# Side-chain replacements in a nanobody against an SH3b domain-containing protein

A tryptophan on a loop of the target, ringed by binder side chains, is the landmark of this site. The target is an SH3b domain-containing protein from Streptomyces termitum, and the binder is a nanobody. All structures here, and all verdicts on whether binding rises, falls or holds, are computed rather than measured.

Target sequence: MAVKYYPVAPGYRLNVRSGPGTHYPVVRVLAEGATVPVHCQKPGEWVTGPYGTSCVWDSIGAGQYVSDSYVRTGSDGYVAPRCA

Starting binder: EVQLVESGGGQVETGGSLRLSCQASGSLSSIDVMAWFRQRPGKEREFVATIISATGSTTYGSSVKGRFTISRDNAKSTVYLQMNSLKPEDTAVYYCYALDERGISWGQGTQVTVSS

In silico complex, binder last:
């Protein structure tokens, strides 16, 4: 199945990290209105964002992770395969 | 979907202790994350404590850190929340949470009431 794109919460710029937590370096920042490809998901640091408190992190590319708490997937759980 | 059953709630005086239990259907090794949340009267559900299965790593909400301890017993498929030095502000319904590859499961909740 093709990778689905999901919008970042309206009004937010979003840090993209090299791993699933805020202690990983920011590798780029997504502008307001961004949409992201969610390739796979894995648990990591708990983050509170506009869609609630979540430990789910979305891999949006090689070495690129965002907290699912800022991504409108329409689901609290996984919407993509778990990362290997 | 994992079935979760909480127990161990009740009424206790300020400064007292309680231990909550959450029994999961099936093996804890198939569950990515176990956690406790609580809902205080008139408030939204808030994070309390978590344990990540792969690493055994634990994390706590700032209001409970140093007083609450999450642990697990894999043989019993059970996760515990040891609550010490309880305060009236800890009064809430406590919910067990599990994340596995099928999604998120919540328990029914158990009431904890801390009297002054």

Numbering runs sequentially along each chain, without an antibody scheme. The target's Trp46 meets binder Ala35, Phe37, Phe47, Thr50 and Tyr97, while its Arg82 forms salt bridges with binder Asp32 and Glu101. Each variant is made from, and compared with, the baseline, meaning the best design so far. Only a replacement that improves on the baseline is carried forward.

## Valine in place of Met34

With valine in place of Met34, the binder is predicted to bind more readily. Neither side chain at this CDR1 position makes steady contact with the target, so the contacts do not explain the gain. Val34 joins the baseline.

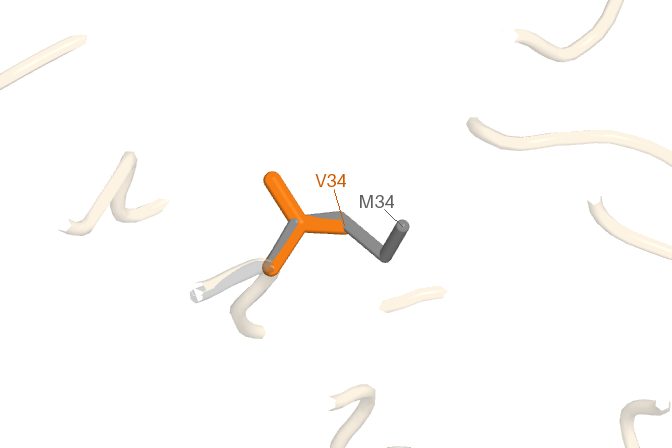
Valine (orange) in place of Met34 (gray), with no target residue (blue in other close-ups) near enough to draw. Each close-up shows one of several predicted models, with close polar atoms joined by dashes; only those that persist from model to model count as bonds in the text.

## Proline in place of Ala35

The binder with proline in place of Ala35 should bind far less avidly than the baseline. Ala35, in CDR1, rests against the target's Trp46, whereas the variant has no reliably modelled binding position. Proline restricts the backbone and lacks an amide hydrogen, so it may distort the surface that receives the tryptophan.

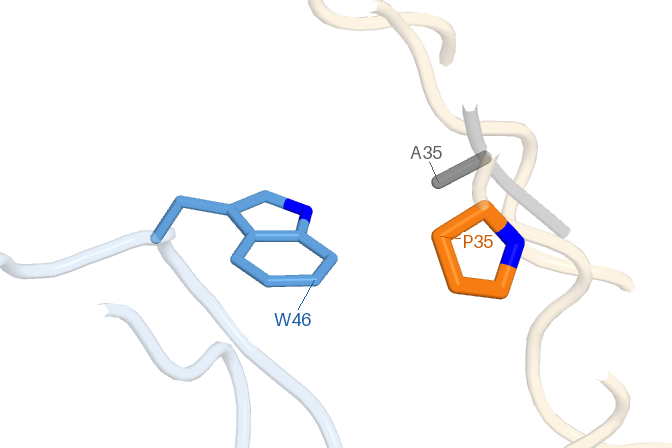
Proline in place of Ala35, beside target Trp46.

## Serine in place of Leu99

If the binder takes on serine in place of Leu99, its engagement will likely be severely impaired. Leu99, in CDR3, lies against the target's Tyr78, and with serine the complex becomes uncertain. A small polar side chain probably cannot supply the nonpolar surface that leucine offers the ring.

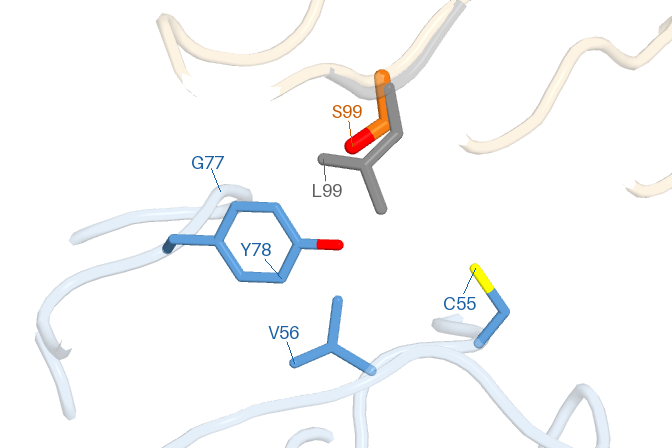
Serine in place of Leu99, laid onto the baseline's pose, with target Cys55, Val56, Gly77 and Tyr78.

## Histidine in place of Tyr97

Given histidine in place of Tyr97, the binder is expected to bind less readily. At this CDR3 position both rings touch the target's Trp46. The contact survives, but the smaller, more polar histidine may be a poorer partner for the broad indole ring.

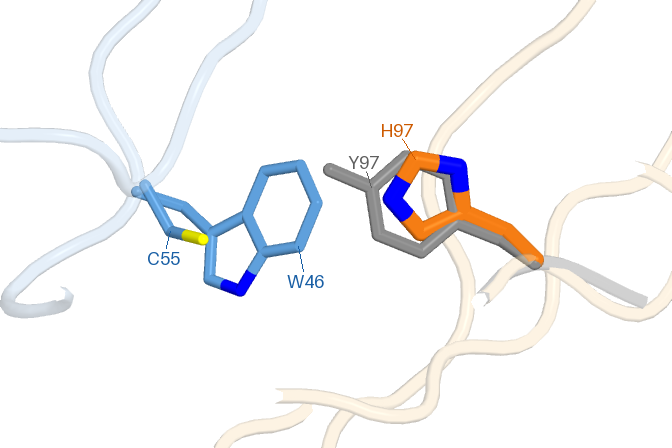
Histidine in place of Tyr97, with target Trp46 and Cys55.

## Threonine in place of Ile104

The binder with threonine in place of Ile104 should bind about as avidly as the baseline. Ile104, in CDR3, touches the target's Asp76 and Gly77, while threonine reaches only Asp76. The Gly77 contact appears dispensable, and threonine keeps isoleucine's branching at the beta carbon, next to the backbone. The baseline is unchanged.

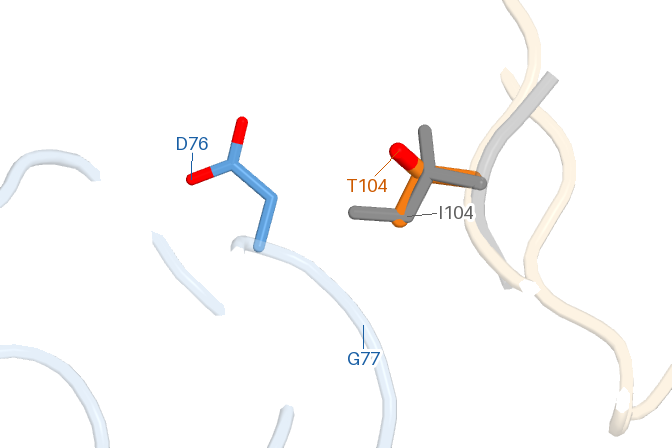
Threonine in place of Ile104, near target Asp76 and Gly77.

## Valine in place of Ile104

If the binder takes on valine in place of Ile104, its engagement will likely be enhanced. Valine also keeps the contact with target Asp76 and gives up Gly77. It resembles threonine with a methyl for the hydroxyl, which suggests that a compact, branched, nonpolar group fits best. Val104 is carried forward.

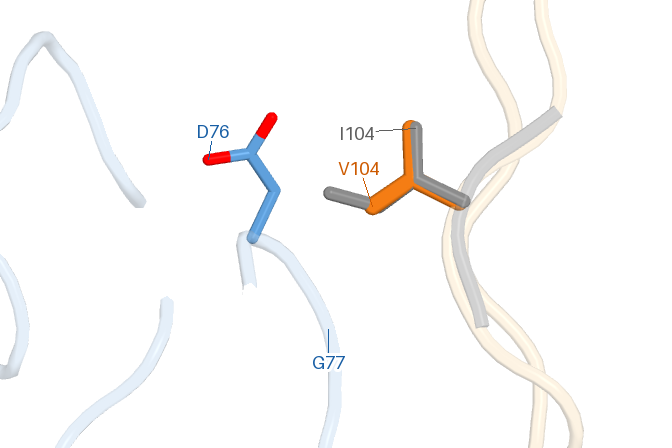
Valine in place of Ile104, near target Asp76 and Gly77.

## Leucine in place of Thr50

With leucine in place of Thr50, the binder is predicted to bind far less readily. Thr50, in CDR2, both touches and hydrogen-bonds to the target's Trp46, and the variant finds no convincing placement. Leucine's side chain cannot form that bond, and its bulk may crowd the tryptophan.

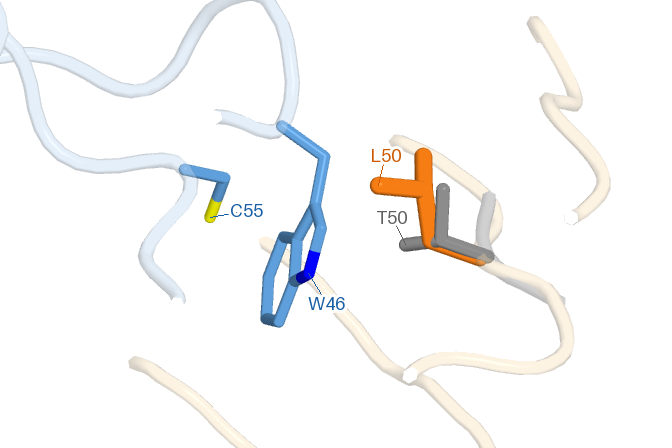
Leucine in place of Thr50, with target Trp46 and Cys55.

## Arginine in place of Tyr97

The binder with arginine in place of Tyr97 should bind much less avidly than the baseline. Arginine still meets the target's Trp46, and binder Asp32 even gains packing against target Tyr78. The contacts alone therefore miss the cost, which may come from putting a flexible, charged group where an aromatic ring sat.

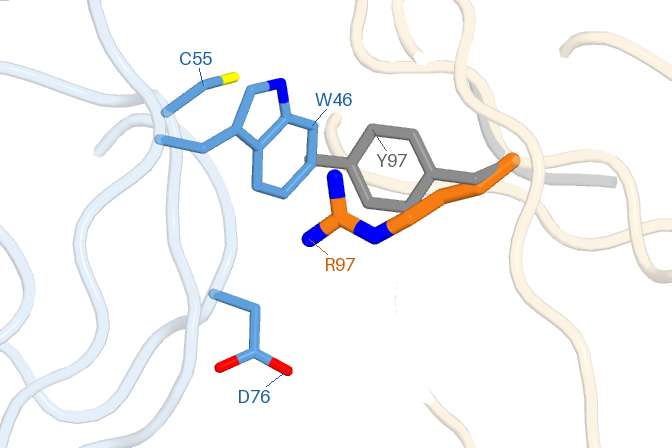
Arginine in place of Tyr97, with target Trp46, Cys55 and Asp76.

## Lysine in place of Val104

If the binder takes on lysine in place of Val104, its engagement will likely be greatly impaired. Like valine, lysine touches the target's Asp76, but no salt bridge appears. A nearby opposite charge does not guarantee pairing, and the long, unbranched chain probably loses valine's fit.

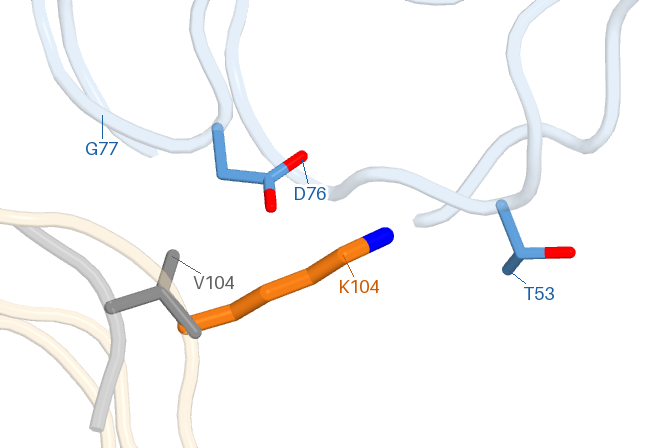
Lysine in place of Val104, with target Thr53, Asp76 and Gly77.

## Tyrosine in place of Leu99

Given tyrosine in place of Leu99, the binder is expected to bind far less readily. Leucine's contact with target Tyr78 gives way to a complex too uncertain to interpret. Since serine also fares badly, this position seems to need a nonpolar side chain of moderate size.

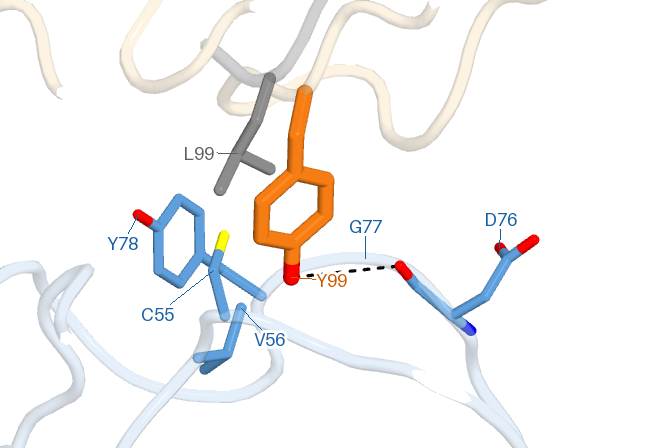
Tyrosine in place of Leu99, with target residues including Val56 and Tyr78.

## Leucine in place of Val104

The binder with leucine in place of Val104 should bind far less avidly than the baseline. Valine sits against the target's Asp76, but the leucine variant cannot be placed with confidence. Leucine has the same atoms as isoleucine and branches one carbon farther out, so shape seems to matter beyond hydrophobicity.

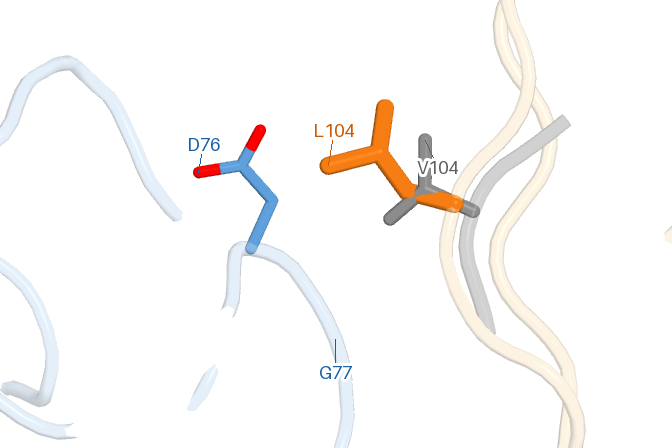
Leucine in place of Val104, near target Asp76 and Gly77.

## Leucine in place of Tyr97

If the binder takes on leucine in place of Tyr97, its engagement will likely be impaired. Tyrosine lies against the target's Trp46, which leucine only grazes. Together with histidine and arginine, this points to a preference for a large, uncharged aromatic ring.

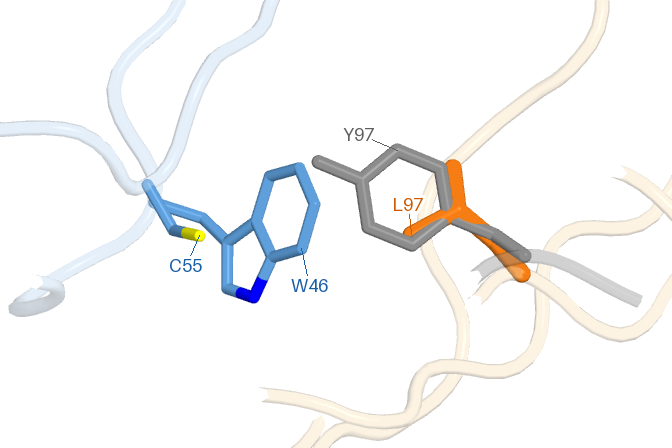
Leucine in place of Tyr97, with target Trp46 and Cys55.

## Alanine in place of Val104

With alanine in place of Val104, the binder is predicted to bind much less readily. Alanine still touches target Asp76, and binder Leu99 gains contact with target Val56, so no lost contact accounts for the drop. Beta branching may be the common thread: valine, isoleucine and threonine have it, while lysine, leucine and alanine do not.

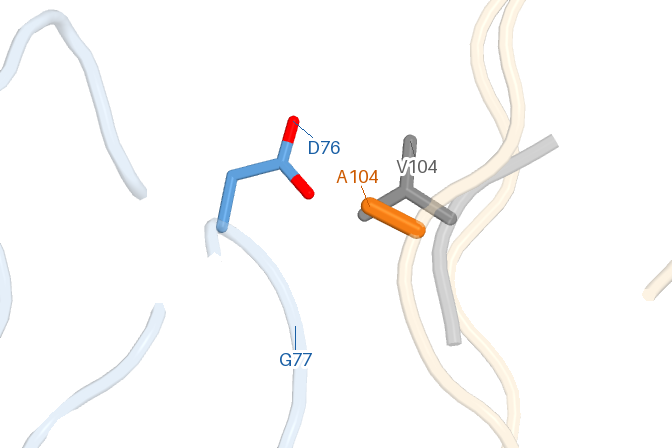
Alanine in place of Val104, near target Asp76 and Gly77.

## Tyrosine in place of Asp32

The binder with tyrosine in place of Asp32 should bind far less avidly than the baseline. Asp32, in CDR1, hydrogen-bonds to the target's Tyr78 and forms a salt bridge with its Arg82. The variant yields no dependable arrangement, plausibly because bulky, neutral tyrosine removes the charge pairing and disrupts the hydrogen bond.

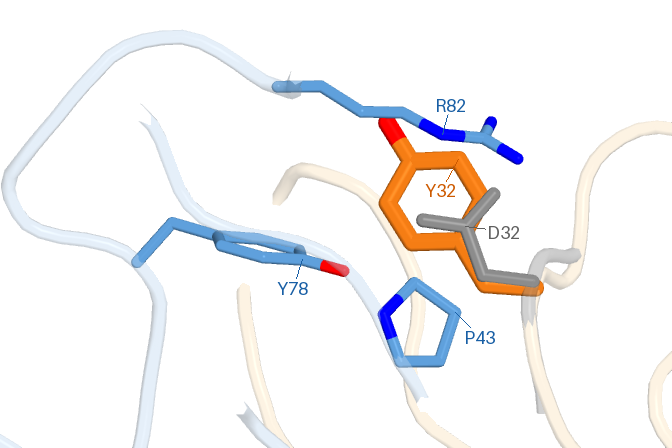
Tyrosine in place of Asp32, with target Pro43, Tyr78 and Arg82.

## Tyrosine in place of Ile52

If the binder takes on tyrosine in place of Ile52, its engagement will likely be greatly enhanced. Ile52, in CDR2, touches only the target's Gly44. Tyrosine covers both Pro43 and Gly44 and hydrogen-bonds to the Gly44 backbone. Aromatic rings often sit well on proline, and glycine leaves its backbone accessible, which may explain the fit.

Elsewhere, binder Asp32 gains contact with target Pro43, and binder Leu99 with target Val56, suggesting closer seating overall. Tyr52 joins the baseline.

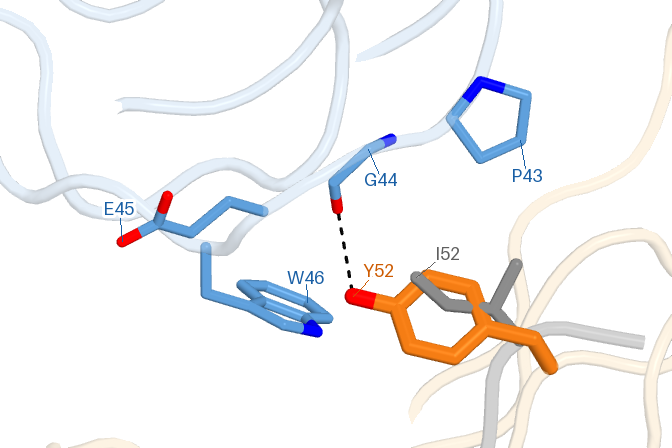
Tyrosine in place of Ile52, with target Pro43, Gly44, Glu45 and Trp46.

## Arginine in place of Tyr52

Given arginine in place of Tyr52, the binder is expected to bind far less readily. Arginine still touches target Pro43 but loses both the packing and the hydrogen bond at Gly44, and binder Asp32 loses its Pro43 contact. Length alone apparently cannot substitute for a rigid ring that positions a hydroxyl.

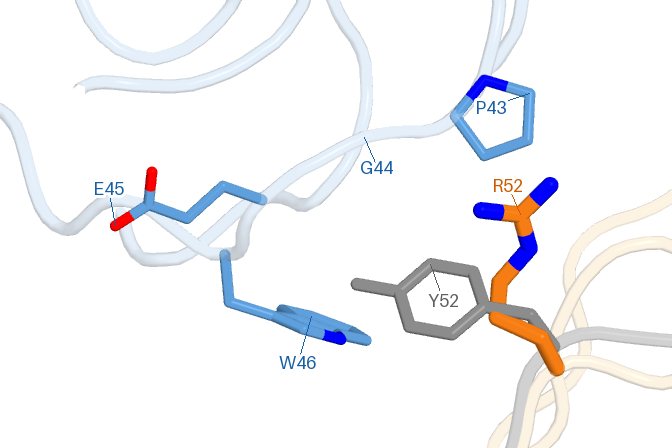
Arginine in place of Tyr52, with target Pro43, Gly44, Glu45 and Trp46.

## Tyrosine in place of Asp100

The binder with tyrosine in place of Asp100 should bind more avidly than the baseline. Either residue at this CDR3 position merely brushes the target's Tyr78, leaving the gain unexplained by contacts. Tyr100 is kept.

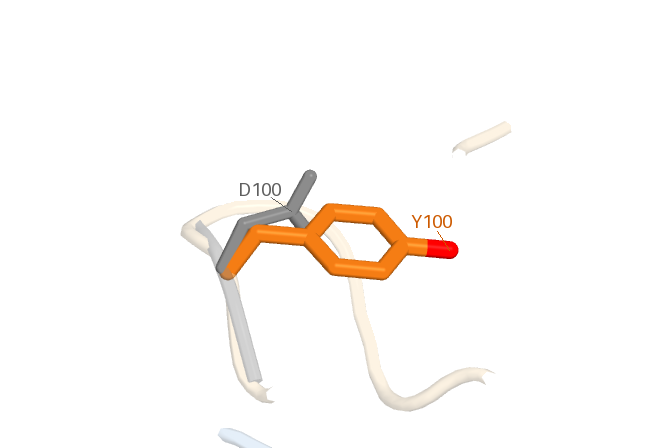
Tyrosine in place of Asp100, with no target residue near enough to draw.

## The resulting design

The best design carries Val34, Tyr52, Tyr100 and Val104. Its interface is modelled with confidence, and it is predicted to bind far better than the starting binder.

Final binder: EVQLVESGGGQVETGGSLRLSCQASGSLSSIDVVAWFRQRPGKEREFVATIYSATGSTTYGSSVKGRFTISRDNAKSTVYLQMNSLKPEDTAVYYCYALYERGVSWGQGTQVTVSS

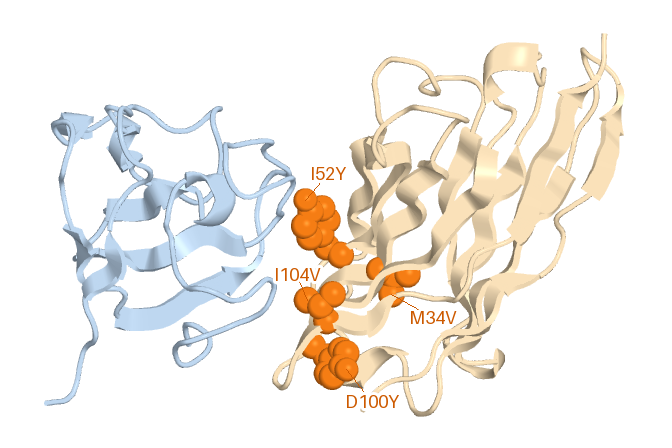
The whole final complex, with the target pale blue, the binder pale orange and the side chains that differ from the start as orange spheres.

## What this target wants from a binder

The predictions favor enclosing the target's Trp46 with the binder's small Ala35, hydrogen-bonding Thr50 and aromatic Tyr97, alongside framework Phe37 and Phe47, which are not varied here. They also favor tyrosine at binder position 52, to cover target Pro43 and bond to the Gly44 backbone.

Toward the target's Tyr78 and Arg82, the preferred binder keeps acidic Asp32 and medium-sized, nonpolar Leu99, with the untested Glu101 also pairing with Arg82. Against target Asp76, binder position 104 does best with a beta-branched residue, especially valine. Binder Val34 and Tyr100 are favored without a clear contact to explain why.

In the binder, the predictions argue against proline at 35, leucine at 50, tyrosine at 32, arginine at 52, replacing Tyr97 with a smaller or charged residue, serine or tyrosine at 99, and side chains without beta branching at 104.